Engineer: The target is the tRNA/rRNA methyltransferase SpoU type domain-containing protein, from Pyrodictiaceae.
Target sequence: MRPKIVVVFYHPKDPANVEDMKRIVEDFGGDLLIIPRKGVLEDHPNAVSFEEAVSRIRSCEKILLETYGFNRLDEIDLECSRCIAIIVGAEDYGVPQTVGEKFSPDVVARIPMAVEGMSYNVVSTVVMALAEIVYKCRST
Starting nanobody, numbered sequentially from its first residue: DVQLVESGGGLVQPGGSLRLSCAASESGFLRYSMAWYRQGPGEQRELVAVIQRSGSTNYADSVKGRFTISRDNAKNMVYLLMSNLRPEDTAVYYCNRNPYGPWGQGTQVTVSS

The predicted pose of the binder on its target:
């Protein structure tokens, strides 16, 4: 059984990352939701309000990805019979504390492998998380 | 909704010991790594200790060698054994699986000289 997958991209800065994210998420059979920041991608077809995003993922197991989260994604026990939501934050400031509280994630997790270079690519982080979910849920 | 009940705090002299407990209301809560945090007077909440599902642990430098985190998955419990307590360990202690909450009421630890 394959879980429903929703990816929520909070306040994307770079439209190129959003287009790459959309392609990758759709290739994994998931849905991308974008919560736009003021003046950036507000008219994008995948743009939704914060409240709509929260409503759409309410029944999902919610995983917020941060590079310094203390949960390793490979060390949690996913509920594969549920919807799984992956929440990622702005390239420059992540998910602010008060916003993270409103998402009410079930877990804050990291991908332990470091990507070489000066910064993590948010699209690459999501690809690795999607692959982990597919792997963990393959035998249901 | 997940409920977290911290207990075991109290007043202790420097050099003393306490064992904190954290009970979770849902058995599925322990599918994750767990942590203890603390918040001193006028300070930000800080991470103290982490225990992974595998049993691997990590500690803040300020408590290494003095504090031990453990878990009992059969009882849905996480513990923090605090030894050689110092006045600067005075804080409200919280357990949680993530820094965003929800937070329990916490348990007060007071180390008085």
């Amino acid at each position: 059984m394959r879980p429903k997958i929703v990816v929520v991209f909070y306040h994307p800065k770079d439209p190129a990352n959003v287009e790459d994210m959309k392609r990758i998420v759709e290739d994994f059979g998931g849905d991308l939701l974008i919560i736009p920041r003021k003046g950036v991608l507000e008219d994008h077809p995948n743009a939704v309000s914060f409240e709509e995003a929260v409503s759409r993922i309410r029944s999902c197991e919610k995983i917020l990805l941060e590079t310094y989260g203390f949960n390793r994604l490979d060390e949690i026990d996913l509920e594969c019979s549920r919807c799984i939501a992956i929440i990622v934050g702005a390239e420059d400031y992540g998910v602010p504390q008060t916003v993270g509280e409103k998402f009410s994630p079930d877990v804050v997790a990291r991908i332990p492998m470091a990507v070489e270079g000066m910064s993590y690519n948010v699209v690459s982080t999501v690809v690795m998380a999607l692959a982990e979910i597919v792997y963990k849920c393959r035998s249901t | 909704d997940v409920q977290l009940v911290e207990s075991g705090g109290g007043l202790v002299q420097p050099g003393g010991s306490l064992r904190l407990s954290c009970a979770a209301s849902e058995s599925g809560f322990l599918r994750y790594s767990m942590a203890w945090y603390r918040q001193g007077p006028g300070e930000q909440r800080e991470l103290v200790a982490v225990i992974q599902r595998s049993g691997s642990t990590n500690y803040a430098d300020s408590v290494k060698g003095r504090f031990t985190i453990s878990r009992d998955n059969a009882k849905n419990m996480v513990y923090l054994l605090m030894s050689n307590l110092r006045p600067e360990d005075t804080a409200v202690y919280y357990c949680n699986r993530n820094p965003y909450g929800p937070w329990g009421q916490g348990t007060q630890v007071t180390v008085s000289s």
Every structure and ranking discussed here is computed, reflecting how good the interface is predicted to be, and no experiment stands behind any of it. The first round is R97Y, in CDR3, a charged side chain exchanged for an aromatic one. What happens?

Analyst: The design ranks better, so R97Y joins the running best. R97 makes a salt bridge with the target's D106, and its side chain also hydrogen-bonds to that residue's backbone. Y97 gives up both. What survives is the hydrogen bond from the binder's own backbone at 97 to the target's N71, which doesn't depend on the side chain. Elsewhere, the binder's Q52 gains a hydrogen bond to the backbone of R72, and Y100 gains packing on P105. The contacts don't clearly explain why losing a salt bridge should help.

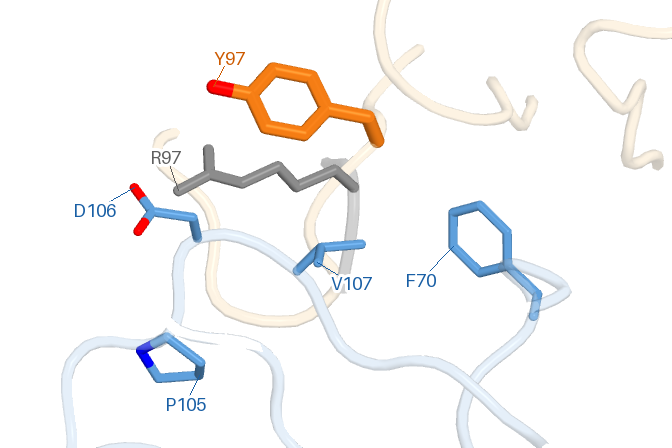
Close-up of R97Y near the target's F70, P105, D106 and V107, with the old side chain gray, the new one orange and the target's residues blue. Only one of the repeated predictions is pictured each time, with dashes for its possible hydrogen bonds; only those that persist from model to model count as bonds in the text.

Engineer: Next is Y32P, in CDR1. What does proline do there?

Analyst: Predicted affinity falls sharply, and the running best stays as it was. Y32 hydrogen-bonds to E61 and packs on I76 and V107; P32 keeps only the contact with V107. The modelled pose also shifts, and the neighbouring R31 loses its salt bridge with E61 and its hydrogen bonds to D77. A likely reason is that proline has no hydroxyl to offer E61 and is too small to cover the same surface.

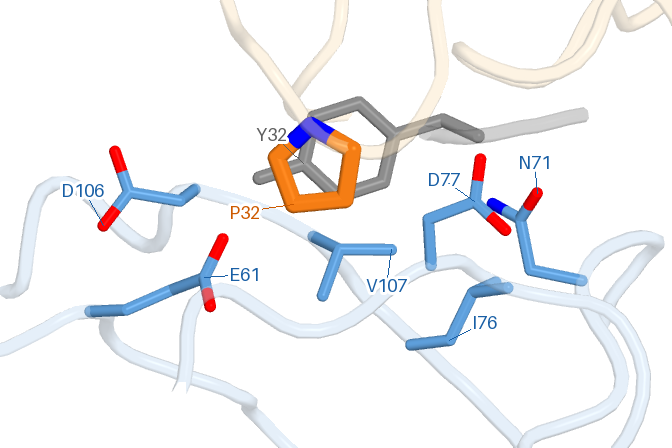
Close-up of Y32P with the target's E61, N71, I76, D77, D106 and V107.

Engineer: Then Y100E, in CDR3, which trades an aromatic ring for an acid.

Analyst: Far worse in the ranking, so it is dropped. Y100 lies against Q97, G100, E101, P105 and V108 of the target and hydrogen-bonds to the backbone of Q97. With E100, the model can't settle on a reliable placement, so there are no new contacts to read. The probable problem is charge: a negative side chain would sit beside the target's own E101 and against the greasy V108.

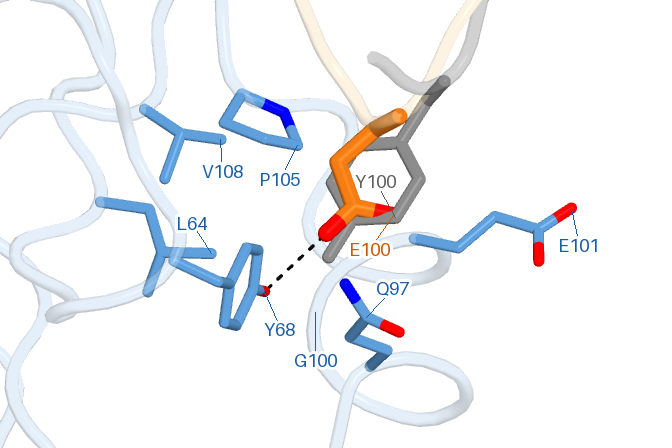
Close-up of Y100E with the target's L64, Y68, Q97, G100, E101, P105 and V108.

Engineer: And R53Y, in CDR2?

Analyst: That mutation also ranks far worse and isn't kept. R53 touches D77 and hydrogen-bonds with E75 through both its backbone and its side chain. Y53 still touches D77 but loses both bonds to E75, while R31 loses its packing on E79. This stretch of the target is acidic, so removing a positive charge probably costs more than an aromatic ring returns.

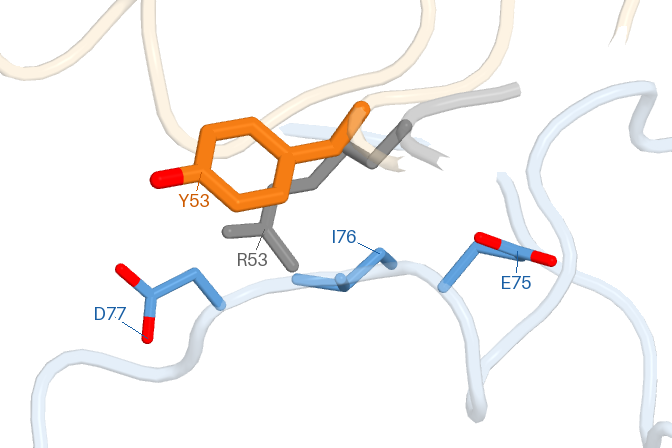
Close-up of R53Y with the target's E75, I76 and D77.

Engineer: The next round is S33G, back in CDR1. It removes a side chain altogether.

Analyst: Predicted affinity rises by a large margin, and S33G enters the running best. S33 packs on F70 and N71, and hydrogen-bonds to N71 through both side chain and backbone. G33 keeps only the backbone bond. Nearby, R31 loses its salt bridge with E61, and R53 swaps a hydrogen bond to the backbone of E75 for packing on I76. On paper that is a net loss of contacts, so the list doesn't account for the gain. Relief of crowding beside F70 is one possible reason.

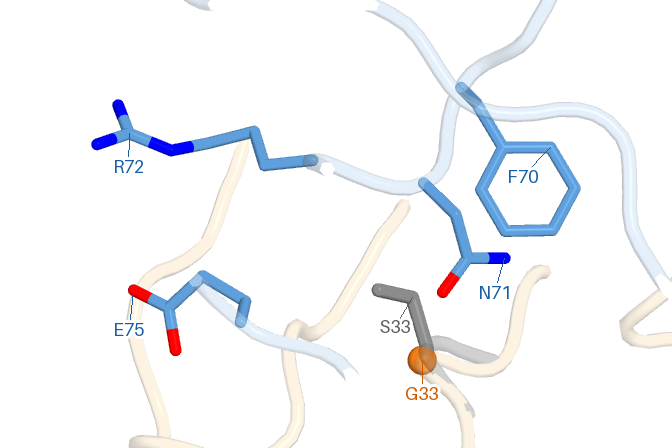
Close-up of S33G with the target's F70, N71, R72 and E75.

Engineer: F29S, also in CDR1, replaces a large hydrophobic residue with a small polar one. Does it matter?

Analyst: Hardly: the ranking is about the same, and the running best keeps F29. Neither F29 nor S29 has a steady contact with the target, which fits the flat result. There are small changes around it: R31 regains its salt bridge with E61, Y32 reaches D106, and R53 loses I76.

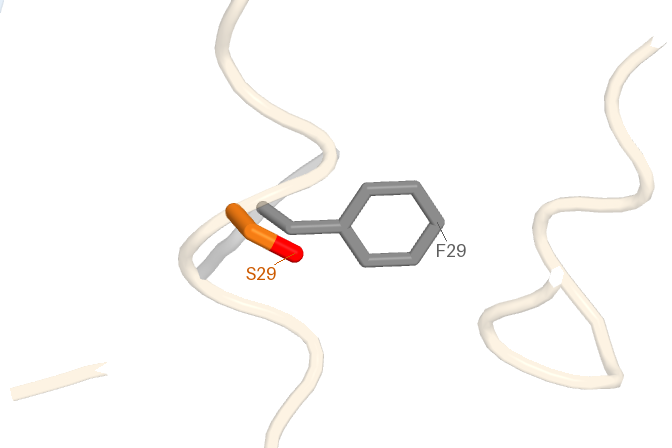
Close-up of F29S, where no target residue is close enough to be drawn.

Engineer: What about A35L, at the end of CDR1?

Analyst: It ranks worse, and A35 stays. Both alanine and leucine pack on F70, so the larger side chain brings no new partner. R31 regains its salt bridge with E61, but the backbone hydrogen bond from Y97 to N71 disappears. Leucine is probably too bulky for this spot, pushing neighbouring CDR3 out of place.

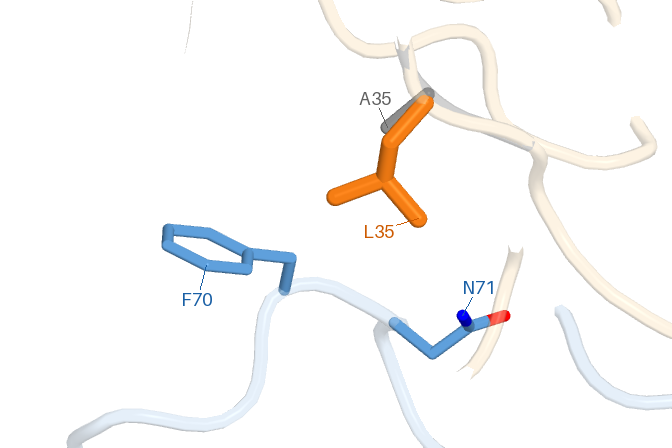
Close-up of A35L with the target's F70 and N71.

Engineer: Now two CDR3 mutations together, Y100L and G101A.

Analyst: The pair ranks better and becomes part of the running best. Y100 hydrogen-bonds to Y68 and to the backbone of Q97; L100 can make neither bond, but it still packs on Q97, G100, E101, P105 and V108, and adds Y68. Position 101 has no steady contact before or after. Nearby, Y32 gains D106 and P99 gains F70. A compact hydrophobic side chain may suit this patch, though this round alone can't divide the credit between the two mutations.

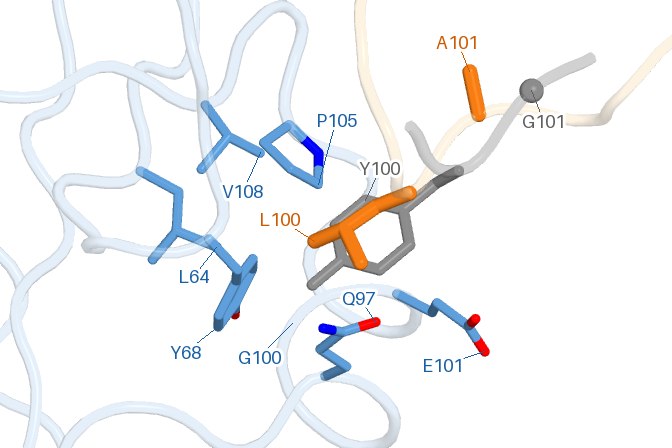
Close-up of the Y100L and G101A round with the target's L64, Y68, Q97, G100, E101, P105 and V108.

Engineer: Another pair: Q52K in CDR2 with L100E in CDR3.

Analyst: Far worse, and neither is carried forward. Q52 hydrogen-bonds to the backbone of F70 and R72 and packs on R72 and E75, while L100 covers the patch just described. The model places neither replacement reliably. The acid is a likely contributor, since Y100E fails by itself, again beside E101. K52 would bring a positive charge close to R72, but its share of the loss can't be separated.

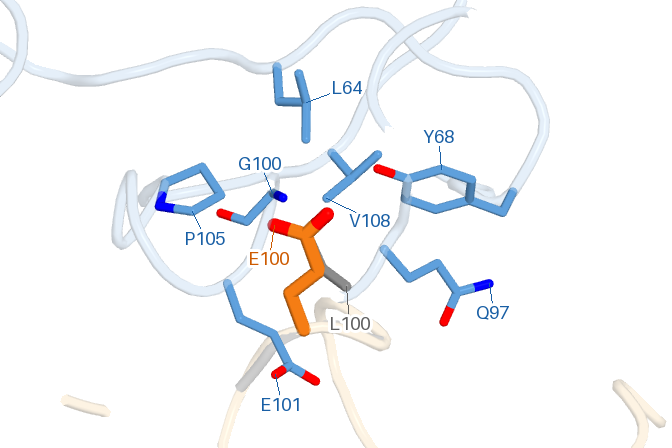
Close-up of L100E laid onto the earlier design's pose, with the target's L64, Y68, Q97, G100, E101, P105 and V108.

Engineer: N96L, at the start of CDR3?

Analyst: No real change in rank, so N96 remains. N96 only grazes F70, whereas L96 packs on it properly. Against that, Y32 loses D106 and L100 loses P105. The new hydrophobic contact may simply be offset by those losses.

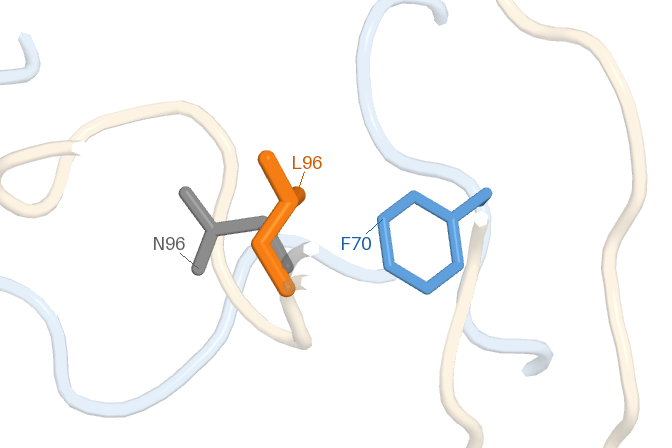
Close-up of N96L with the target's F70.

Engineer: Next, G33S and N96S together. The first puts serine back at 33.

Analyst: Predicted affinity falls, and the running best is unchanged. S33 recovers its packing on F70 and N71 and its side-chain bond to N71, yet the design still loses ground. S96 grazes F70 much as N96 does. Meanwhile, Y32 loses its bond to E61 and its contact with D106, and R53 loses a salt bridge with D77. This agrees with S33G, though N96S may contribute.

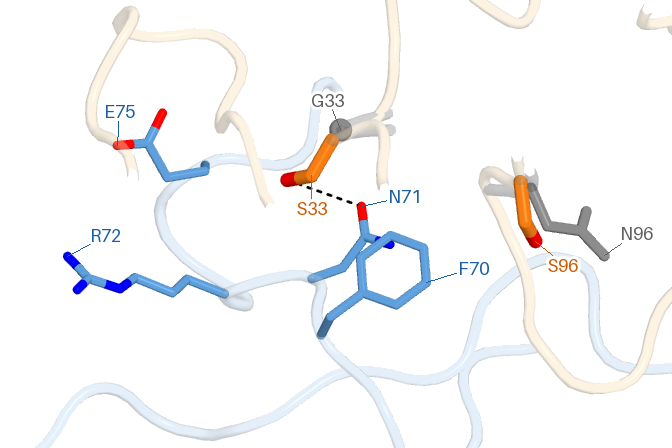
Close-up of the G33S and N96S round with the target's F70, N71, R72 and E75.

Engineer: And G33V with P99D?

Analyst: This pair ranks far worse and is rejected. G33 offers its backbone bond to N71, and P99 packs on Y68, F70 and V108; neither new residue gets a trustworthy placement. Valine's bulk at 33 and a charged side chain among largely hydrophobic neighbours at 99 are both plausible causes, but the round can't tell them apart.

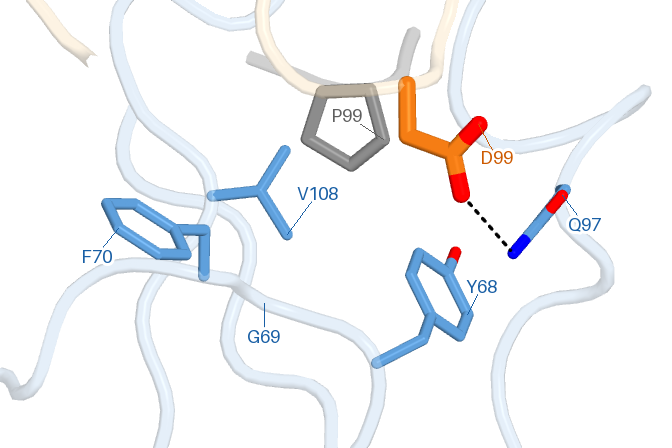
Close-up of P99D with the target's Y68, G69, F70, Q97 and V108.

Engineer: Y32I and N98I, one in CDR1 and one in CDR3?

Analyst: Again far worse, with nothing kept. Y32 loses its hydrogen bond to E61 and its packing on D106 and V107, leaving I32 with I76 alone. N98 gives up side-chain bonds to the backbone of P105 and D106, and I98 packs on V107 and V108 instead. L100 also loses Y68 and G100. Isoleucine's side chain can't hydrogen-bond, which probably hurts at both positions, in unknown proportion.

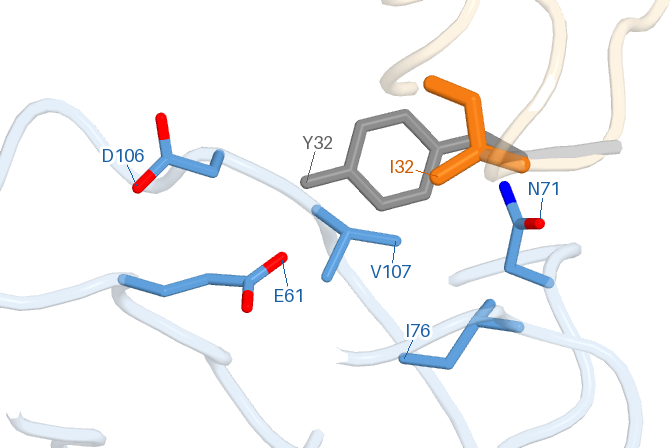
Close-up of Y32I with the target's E61, N71, I76, D106 and V107.

Engineer: L100Y restores tyrosine at 100 but leaves A101 in place.

Analyst: It ranks worse, so L100 stays. Y100 regains its hydrogen bonds to Y68 and to the backbone of Q97, and touches L64, but P99 loses F70. With A101 present, then, leucine is favored over tyrosine in its own right. The extra polar bonds evidently don't make up the difference, and the contacts don't show why.

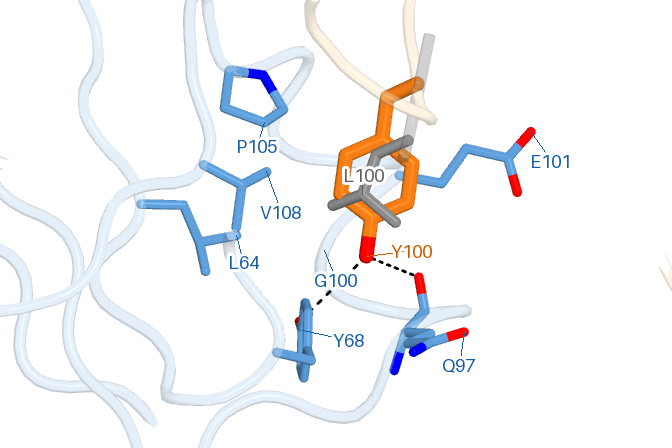
Close-up of L100Y with the target's L64, Y68, Q97, G100, E101, P105 and V108.

Engineer: Now A35N in CDR1 with S56N in CDR2.

Analyst: The pair ranks worse and isn't adopted. N35 only skims F70, where A35 packs on it. N56 does gain a hydrogen bond to E75, but N98 loses its bond to the backbone of D106 and P99 loses F70. A polar side chain facing aromatic F70 is a reasonable suspect, though S56N isn't tested apart from it.

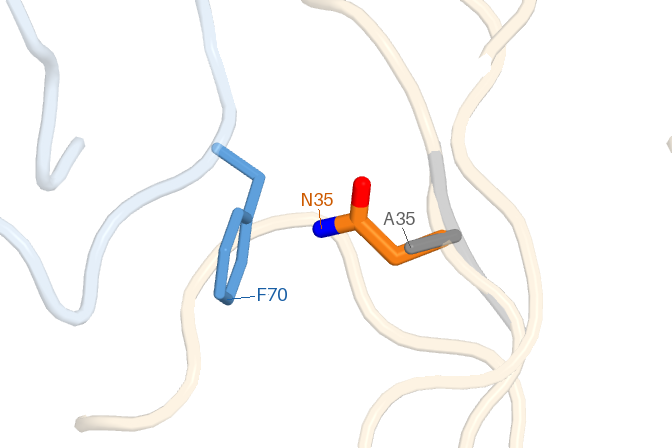
Close-up of A35N with the target's F70.

Engineer: Which design stands at the end?

Analyst: The one carrying R97Y, S33G, Y100L and G101A, which ranks far better than the start.
Final design: DVQLVESGGGLVQPGGSLRLSCAASESGFLRYGMAWYRQGPGEQRELVAVIQRSGSTNYADSVKGRFTISRDNAKNMVYLLMSNLRPEDTAVYYCNYNPLAPWGQGTQVTVSS

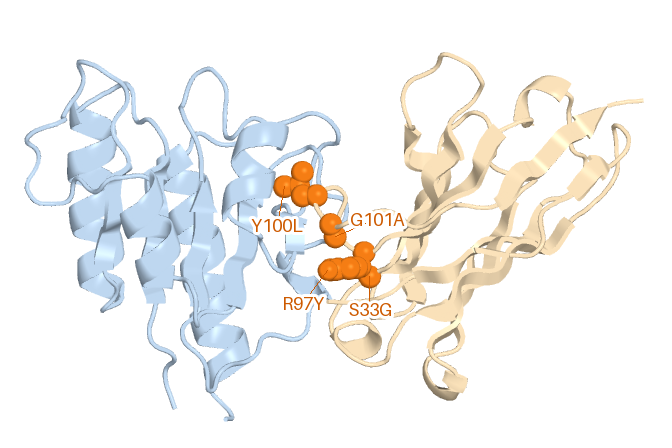
The whole final complex, with the target pale blue, the binder pale orange and the side chains that differ from the start shown as orange spheres.

Engineer: So what does this target want from a binder?

Analyst: The predictions favor a hydrophobic, uncharged residue at 100, over the patch from Y68 to V108. Leucine does better than tyrosine there, and glutamate should be avoided. Around F70, they favor small residues: glycine at 33 and alanine at 35, where leucine ranks worse. Y32 should keep both its ring and its hydroxyl, since proline fails alone and isoleucine fails alongside N98I.

Facing the acidic E61, E75 and D77, positive charge looks useful. R53 is clearly preferred to tyrosine; R31 bridges E61 and D77 in the final model but is never varied. Charge isn't welcome everywhere, though, as tyrosine beats arginine at 97 despite D106 nearby.

Q52, N98 and P99 all make contacts worth preserving, but they change only in pairs, so the evidence for each is weaker. G101A is never isolated either. Positions 29 and 96 tolerate the single changes tried, which makes them poor places to look for large gains.